Interviewer: The target is IS66 family element, Orf2 protein: MITLPSGSRIWLVAGITDMRNGFNGLAARVQNVLNDDPFGGHLFIFRGRRGDMIKILWADEDGLCLFVKRLERGRFVWPGVSDGKIHLTPAQLAMLLEGLNWKHPQRVYQPGLRV

The starting antibody Fv, numbered sequentially along each chain, is: VH: EVQLQQPGPVLVKPGASVRMSCKASGYTSKHVIFNWVKQSHGKSLEWIGIISFSDGQTKYNQKFKGKATLTVDTSSSTAYMELNSLTSEDSAVYYCTRDSDDDDDDYSLHYWGQGTSVTVSS VL: DVVLTQTPLSLPVNIGDQASISCKSTKSLENDDGKTFLDWYLQKPGQSPQLLIYLASNRASGVPDRFSGSGSGTDFTLKISRVEAEDLGVYYCFQTLEDFTFGSGTKLEIK

Structure prediction before any mutation:
């Protein structure tokens, strides 16, 4: 399980990312599409076209790290038509990783949900 | 075994719209990707776009933006394509395809429907 | 845009001949992680296309071993070691690196 370092910014990369990319391809996407530094100590989260897989890229003192999660059921909730990067709080990241809707805060009560 | 059912030939007038279906049967997960492909008479194949079955996100070939609209209905395991403002240039066979859904590295067109022939008569 | 140029456009053969089809790309089809994104499809007369080869050299399920794919970068080849009647049709290369495109096709036909 990924440990979320204190003080690191969490960036969700909007749009569909080609999940065939590994360390080099995702780092290149951070540099060339986002104009950001993949070695800057921040987390970059990418989702594939199928919606069931994310990759999180970050650097530590030894190099690049890549975390991959695939949901057995459901999909990761992602922004609609947009580009660029979106900041997530640690709470939003936790919701995202569980496949929850991180875009709308959880209410204190839930009106009549049905299966 | 995966099968993709597409409707038979359609004849339409210029300026009209057509909506064609691609009904998937056999094993189909909610994570599959549908593609649509155009084949004009005697010509090569053109990729139109993809749609994610899980959340309806799409990516279009720029040539077909504004011409084609892709949607899905997960309850019926059906993908749809609508073509608008039809002209004779749109007369073609339109295939739906899907991936194998077993690997995110696999962008290949593993399963093909039999195609829907669209004829735009002037 | 990535353009795939196939040669020849028409390939007349006798049954039992070896056949070789070229696909050349205007851009390398290898990504930054060393994977190559080229497929080969066969469309037999009156049928939908069917996948033969993926990732340049891997045979799809059920494809006979007389079909082989090779190549890297921008130059790719599909070979049929001994052509059979069921192999006749139009062969297409297809790239998925970006903006997915098909080659123009190569018709394999009897002399």
């Amino acid at each position: 399980m990924i440990t979320l370092p204190s003080g690191s910014r969490i960036w969700l990369v909007a749009g569909i990312t080609d999940m065939r990319n590994g360390f080099n391809g995702l780092a290149a996407r951070v540099q060339n599409v986002l104009n950001d530094d993949p070695f800057g100590g921040h987390l970059f989260i990418f989702r594939g076209r199928r919606g069931d897989m994310i990759k999180i890229l970050w650097a530590d003192e030894d190099g690049l790290c890549l975390f991959v999660k695939r949901l057995e059921r459901g999909r990761f909730v992602w922004p609609g038509v947009s580009d660029g990067k979106i900041h997530l709080t640690p709470a939003q990241l936790a919701m995202l990783l569980e496949g929850l809707n991180w875009k709308h805060p959880q209410r204190v009560y839930q009106p009549g949900l049905r299966v | 075994e995966v099968q993709l059912q597409q409707p038979g030939p359609v004849l339409v007038k210029p300026g009209a719209s057509v909506r064609m279906s691609c009904k998937a049967s056999g094993y189909t997960s909610k994570h599959v990707i549908f593609n649509w492909v155009k084949q004009s008479h005697g010509k090569s194949l053109e990729w139109i776009g993809i749609i994610s079955f899980s959340d309806g996100q799409t990516k279009y070939n720029q040539k077909f933006k504004g011409k084609a609209t892709l949607t899905v209905d997960t309850s019926s395991s059906t993908a749809y394509m609508e073509l608008n403002s039809l002209t004779s240039e749109d007369s073609a066979v339109y295939y739906c395809t899907r991936d194998s859904d077993d690997d995110d590295d696999d962008y290949s067109l593993h399963y093909w429907g039999q195609g829907t022939s669209v004829t735009v008569s002037s | 845009d990535v353009v795939l140029t196939q040669t020849p456009l028409s390939l007349p053969v006798n049954i039992g001949d070896q056949a070789s089809i070229s696909c050349k790309s205007t851009k390398s089809l290898e990504n930054d992680d060393g994977k190559t994104f080229l497929d080969w499809y066969l469309q037999k007369p009156g049928q939908s296309p069917q996948l033969l080869i993926y990732l340049a050299s891997n045979r799809a399920s059920g494809v006979p071993d007389r079909f082989s794919g090779s190549g890297s970068g921008t130059d790719f080849t599909l070979k049929i070691s001994r052509v059979e009647a069921e192999d006749l049709g139009v062969y297409y290369c297809f790239q998925t690196l970006e903006d997915f495109t098909f080659g123009s096709g190569t018709k394999l036909e009897i002399k």

Designer: All structures and binding outcomes here are computed, not measured.

Interviewer: Does heavy-chain D55S/D104Q/Y107M with light-chain D32E retain less affinity than the starting design?

Designer: Yes, far less, by prediction. Originally, heavy-chain D55 and D104 form salt bridges with target R47 and R50, Y107 hydrogen-bonds to target D18, and light-chain D32 rests against target N24. The variant has no reliable pose. Removing two acids facing arginines may hurt, but no mutation is isolated.

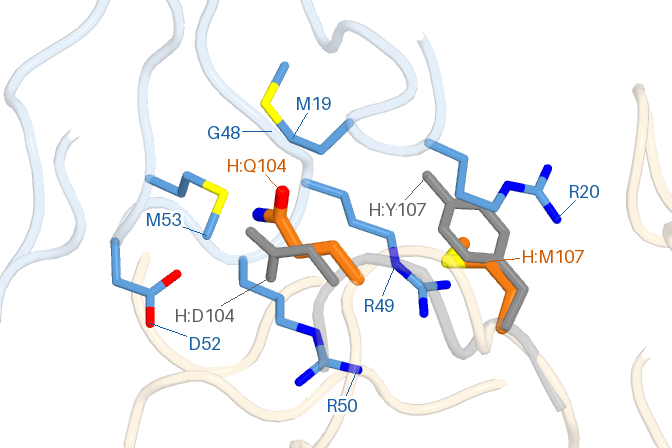
Heavy-chain D104Q/Y107M overlaid on the starting pose near target R20, R49 and R50, with old side chains gray, new ones orange and target residues blue. In every panel, a dashed line is a polar contact in that particular model; only those that persist from model to model count as bonds in the text.

Interviewer: Does heavy-chain Y107P bind more tightly or more loosely?

Designer: More loosely, the prediction says, and its placement is uncertain. This CDR-H3 tyrosine lies against target D18, R20 and R49. Proline has neither its aromatic face nor its hydroxyl, which probably explains the loss.

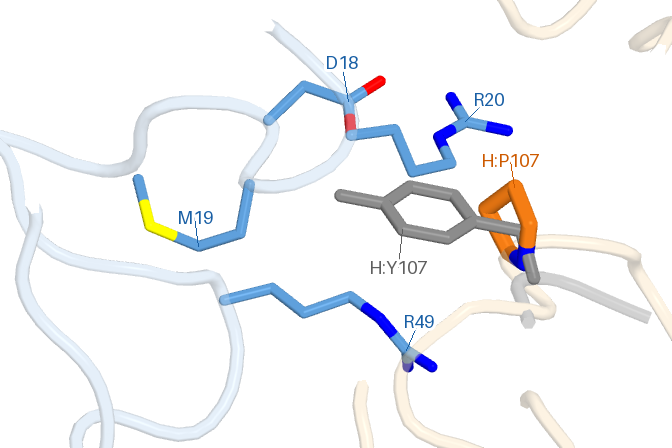
Heavy-chain Y107P near target D18, R20 and R49.

Interviewer: How does heavy-chain I33V/Q57I with light-chain N31Y/L97E affect complex formation?

Designer: It is predicted to favor it strongly, and this design becomes the incumbent. In CDR-H2, heavy-chain 57 trades a hydrogen bond to the target P79 backbone for packing against target G15, I16, R47 and W78, a patch that plausibly suits a nonpolar side chain. In CDR-L1, light-chain 31 goes from grazing target R20 to packing and hydrogen-bonding with both D18 and R20. Heavy-chain V33 keeps its contacts with target R49 and R50, while light-chain E97 stays peripheral. All four carry forward and share the credit.

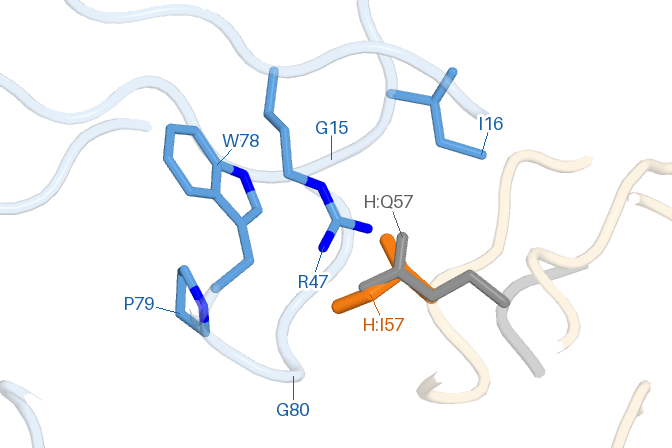
Heavy-chain Q57I beside target G15, I16, R47 and W78.

Interviewer: Should heavy-chain D106Q with light-chain D32N/F37Q/E97P be avoided?

Designer: Yes, predicted binding falls far below the incumbent's. Heavy-chain 106 keeps its backbone hydrogen bond to target R49, light-chain Q37 adds a hydrogen bond to target R20, and light-chain 32 and 97 remain marginal. Those contacts hardly explain the drop, though losing three acids near an arginine-rich surface might.

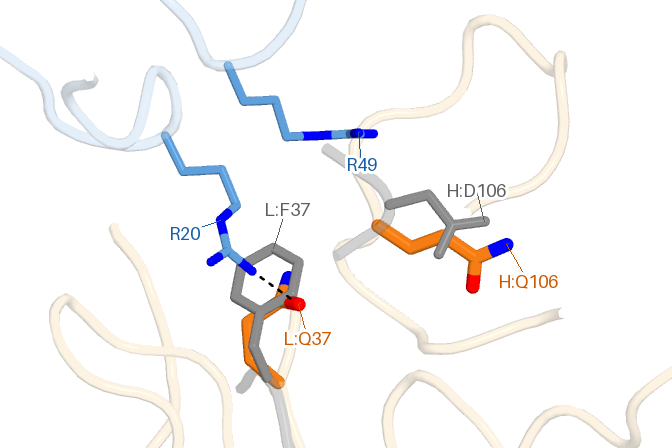
Heavy-chain D106Q and light-chain F37Q with target R20 and R49.

Interviewer: Briefly: heavy-chain Y107K and binding?

Designer: Severely impaired in the prediction, with no dependable pose. Lysine might pair with target D18, but it replaces the ring lying against target R20 and R49 with a positive charge they would likely repel.

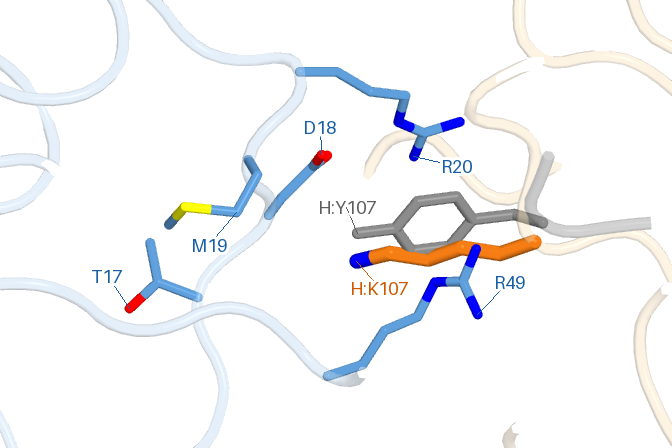
Heavy-chain Y107K overlaid on the incumbent's pose near target D18, R20 and R49.

Interviewer: What is the effect of heavy-chain D55P/I57L/K59L/D99N?

Designer: Negative, and strongly so, as computed. In the incumbent, D55 pairs with target R47 and R75, and D99 with target R49 and R50. I57 fills its patch, and K59 brushes target I16. The variant's contacts are uncertain, but neither proline nor asparagine can make those salt bridges.

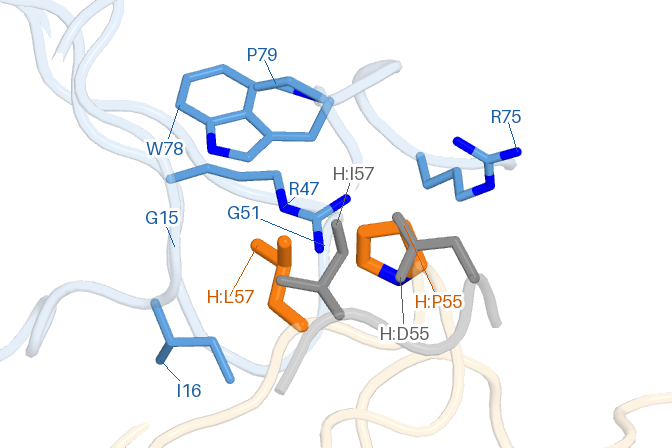
Heavy-chain I57L/D55P overlaid on the incumbent's pose near target R47, R75 and W78.

Interviewer: Does heavy-chain T58D/D101F/D105R with light-chain F37L retain less affinity than the incumbent?

Designer: Yes, much less is predicted, and no convincing pose emerges. Heavy-chain T58 and D101 make only glancing contact beforehand, whereas heavy-chain D105 and light-chain F37 both press on target R20. An arginine beside that arginine is one plausible culprit.

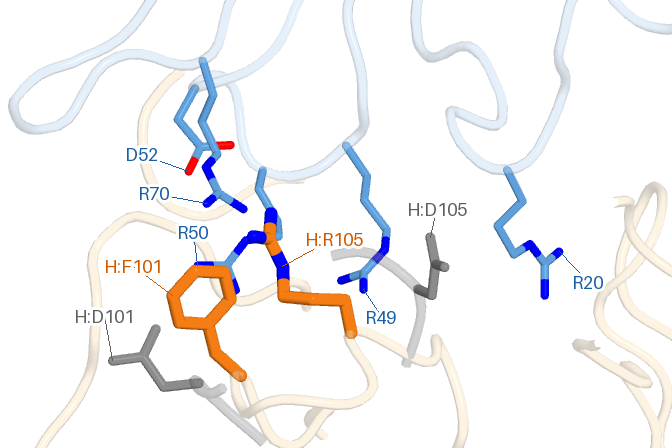
Heavy-chain D105R/D101F overlaid on the incumbent's pose near target R20, R49 and R50.

Interviewer: Is binding tighter or looser with heavy-chain D55E/D101N/D104S/Y107T?

Designer: Much looser in the model, which cannot place it confidently. E55 keeps the charge facing target R47 and R75 but is longer. Serine cannot make D104's salt bridge to target R70, threonine lacks Y107's ring, and peripheral D101 loses its charge. Their separate costs are unknown.

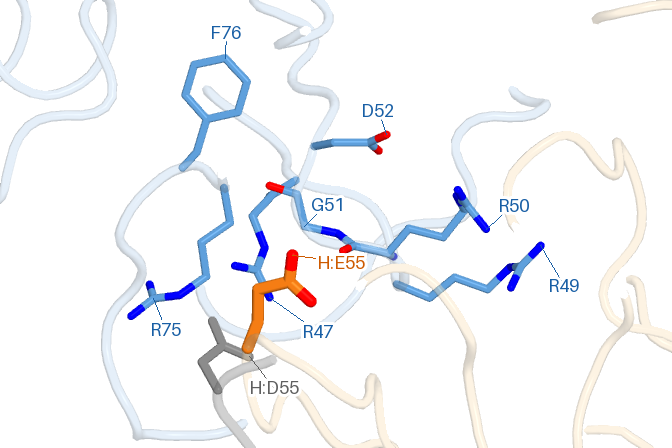
Heavy-chain D55E overlaid on the incumbent's pose near target R47 and R75.

Interviewer: What does heavy-chain S52Q/I57N/K59W/D105E do to complex formation?

Designer: It is predicted to disfavor it heavily. Position 52 loses its hydrogen bond to the target R49 backbone, and 105 loosens its contact with target R20. N57 hydrogen-bonds to the backbone of target G15 and P79 but gives up packing on I16, R47 and W78. W59 gains contact with target I16 and D18, while heavy-chain D55 loses target R75. The new contacts apparently cannot repay the losses.

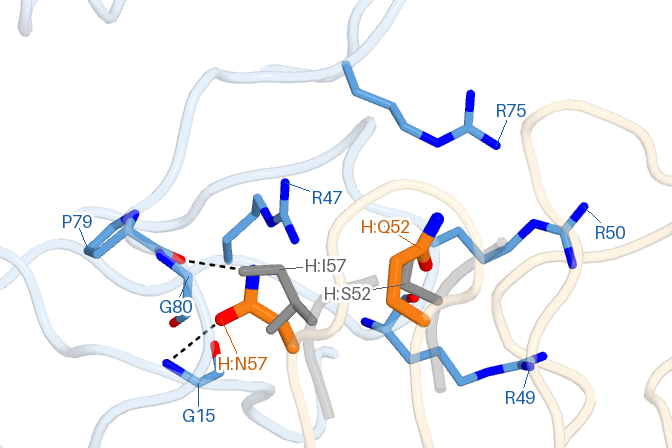
Heavy-chain I57N/S52Q near target G15, R47, R49 and P79.

Interviewer: Should heavy-chain S52T be avoided?

Designer: Yes, computed binding drops sharply. Threonine keeps the hydrogen bond to the target R49 backbone, yet heavy-chain D104 loses its packing on target M53, and light-chain Y31 its hydrogen bond to target R20. Perhaps this CDR-H2 site is so tight that an extra methyl shifts the whole fit.

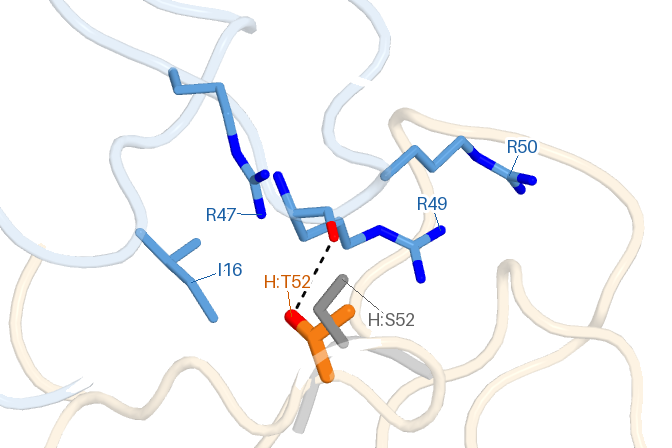
Heavy-chain S52T near target R47, R49 and R50.

Interviewer: Briefly, how does heavy-chain V33I/S54Y/I57N with light-chain Y31E bind?

Designer: Far worse, by prediction, and without a trustworthy pose. It replaces the heavy-chain isoleucine against target W78 and the light-chain tyrosine against target D18 and R20, possibly sacrificing both packing sites. It also enlarges heavy-chain 33 and 54, both near target R50.

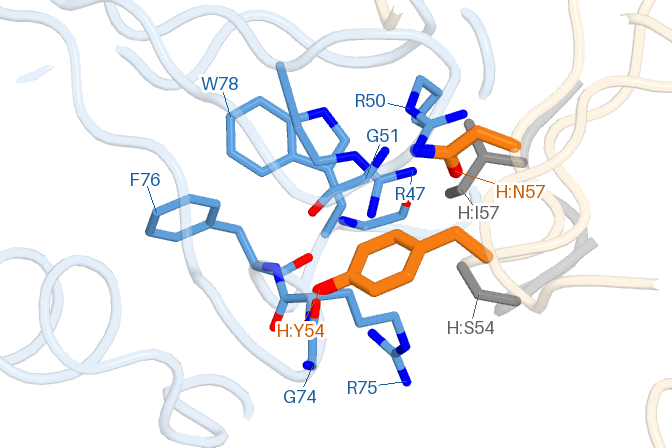
Heavy-chain I57N/S54Y overlaid on the incumbent's pose near target R47, R75 and W78.

Interviewer: The effect of heavy-chain H31R/S54Y/I57K with light-chain T96S?

Designer: Negative, by a wide predicted margin. Heavy-chain H31 normally rests against target R50 and D52, I57 against target R47, and S54 skims target R75. Light-chain T96 hydrogen-bonds to target R20. The new pose is unresolved, but two added positive charges near arginines look unhelpful.

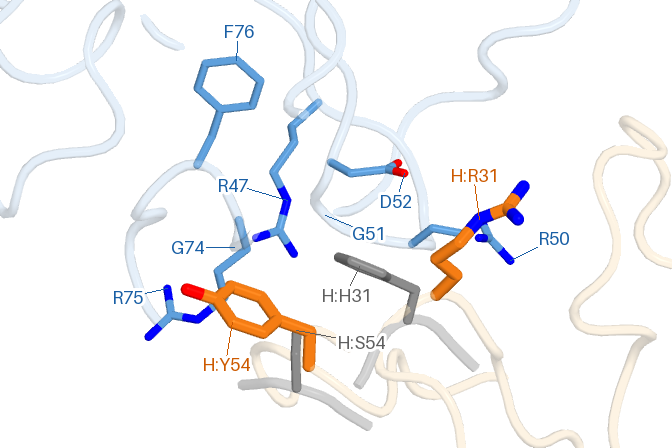
Heavy-chain H31R/S54Y overlaid on the incumbent's pose near target R50, D52 and R75.

Interviewer: Does heavy-chain S54H/D105N/D106E/Y107E retain less affinity?

Designer: Yes, the modelled loss is large and the pose unreliable. Besides enlarging 54, it rewrites the CDR-H3 stretch that meets target D18, R20 and R49. Glutamate at 107 might attract the arginines, but it loses the ring and could repel target D18.

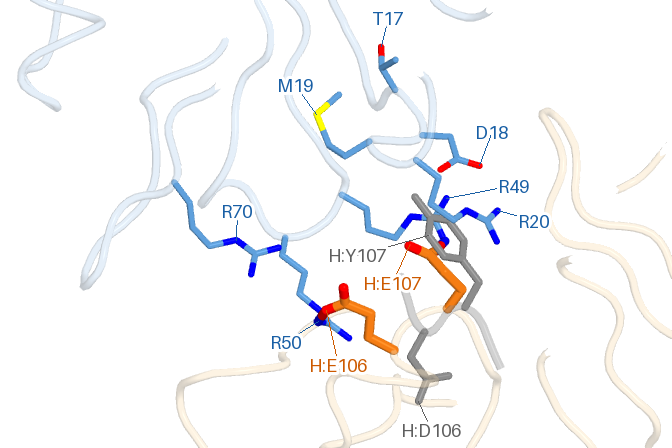
Heavy-chain Y107E/D106E near target D18, R20 and R49.

Interviewer: Does heavy-chain K30T bind more tightly or more loosely?

Designer: More tightly, the model predicts, so it becomes the incumbent. Neither residue at this CDR-H1 position steadily touches the target. However, neighboring H31 gains hydrogen bonds to target R50 and D52, and heavy-chain S54 regains one to the target R50 backbone. The effect seems indirect, perhaps from settling the loop or removing a positive charge.

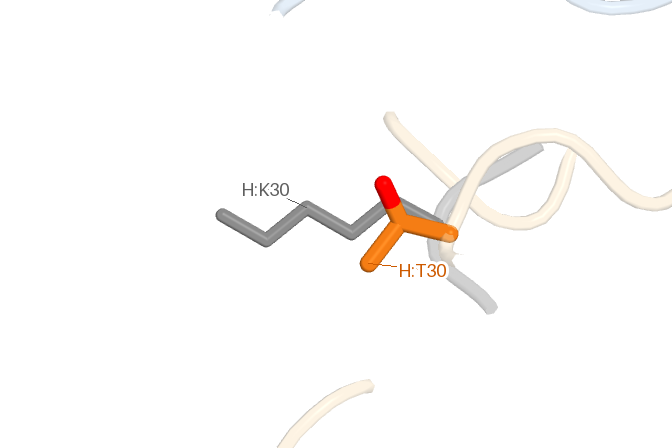
Heavy-chain K30T, with no target residue close enough to be drawn.

Interviewer: How does complex formation respond to heavy-chain S52A/I57Y/D106K/Y107F?

Designer: It is predicted to suffer greatly, with no clear pose. Alanine lacks the hydroxyl of S52, which bonds to target R47 and R49, and phenylalanine lacks the one Y107 offers target D18. Tyrosine may crowd the patch at 57, and K106 puts positive charge near target R49. Any could contribute.

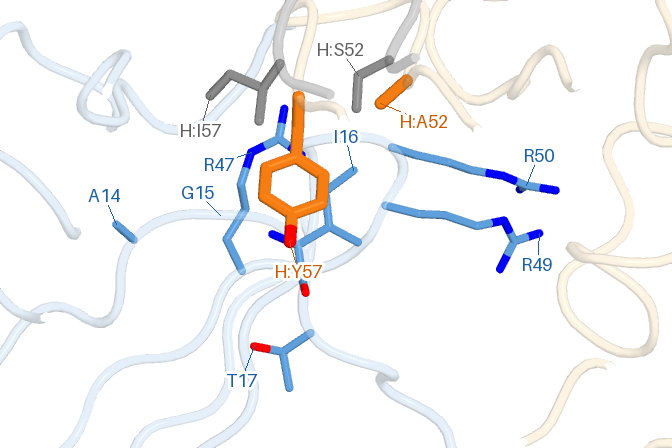
Heavy-chain I57Y/S52A overlaid on the incumbent's pose near target I16, R47 and R49.

Interviewer: Should heavy-chain S52Q/S54Q/Y107W with light-chain T96I be avoided?

Designer: Yes, expected binding falls steeply, and the pose is in doubt. In the incumbent, the two serines hydrogen-bond to the backbone of target R49 and R50, the tyrosine to target D18, and the threonine to target R20. Each replacement is bulkier and lacks a hydroxyl, which may spoil that network.

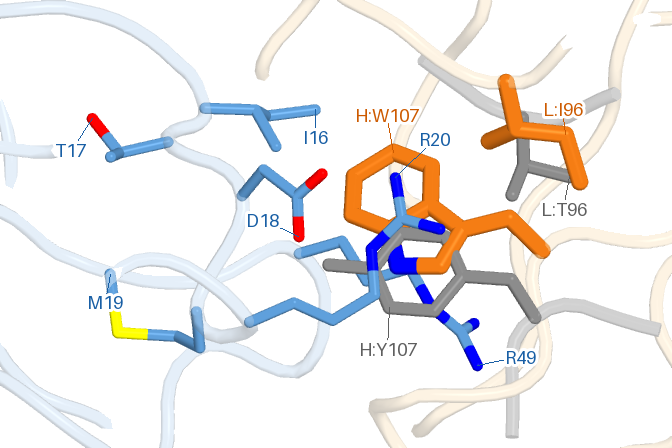
Heavy-chain Y107W and light-chain T96I near target D18, R20 and R49.

Interviewer: Briefly: heavy-chain V33A and binding?

Designer: Greatly weakened, as computed. Valine packs against target R49 and R50, but alanine reaches only R49. Heavy-chain H31, S54 and I57 also lose contacts, despite gains at heavy-chain D104 and light-chain D32. Alanine is probably too small to support both arginines.

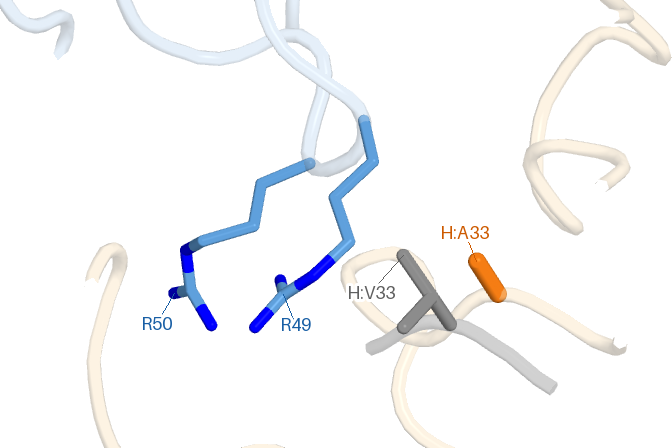
Heavy-chain V33A beside target R49 and R50.

Interviewer: Which design is best overall?

Designer: The one with heavy-chain K30T/I33V/Q57I and light-chain N31Y/L97E. It has a confident pose and is predicted to bind far better than the start: VH: EVQLQQPGPVLVKPGASVRMSCKASGYTSTHVVFNWVKQSHGKSLEWIGIISFSDGITKYNQKFKGKATLTVDTSSSTAYMELNSLTSEDSAVYYCTRDSDDDDDDYSLHYWGQGTSVTVSS VL: DVVLTQTPLSLPVNIGDQASISCKSTKSLEYDDGKTFLDWYLQKPGQSPQLLIYLASNRASGVPDRFSGSGSGTDFTLKISRVEAEDLGVYYCFQTEEDFTFGSGTKLEIK

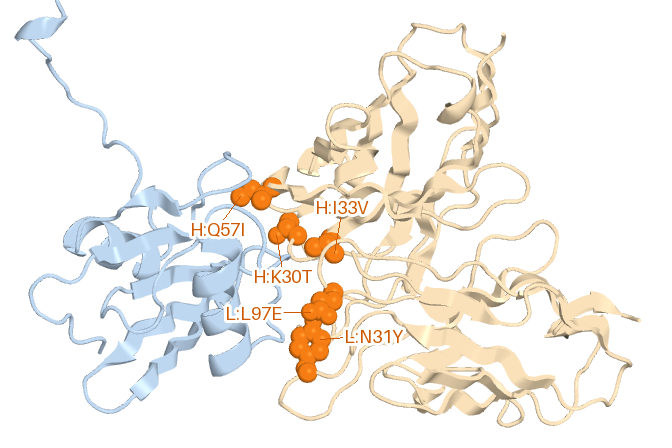
The final complex, with the target pale blue, the binder pale orange and side chains that differ from the start as orange spheres.

Interviewer: What does this target want from a binder?

Designer: The predictions favor acids facing its arginines: heavy-chain D55 at target R47, D99 at R49 and R50, and D104 at R50 and R70. They also favor close packing, with heavy-chain V33 against target R49 and R50, and I57 against target I16 and W78. Heavy-chain Y107 and light-chain Y31 supply rings and hydrogen bonds around target D18 and R20, supported by light-chain F37 and T96. Small serines at heavy-chain 52 and 54 bond to the target backbone, and threonine beats lysine at heavy-chain 30.

Single mutations argue against proline or lysine at heavy-chain 107, threonine at 52 and alanine at 33. Combined mutations suggest, less firmly, avoiding added positive charge, lost acids and bulky replacements for the small hydrogen-bonding residues.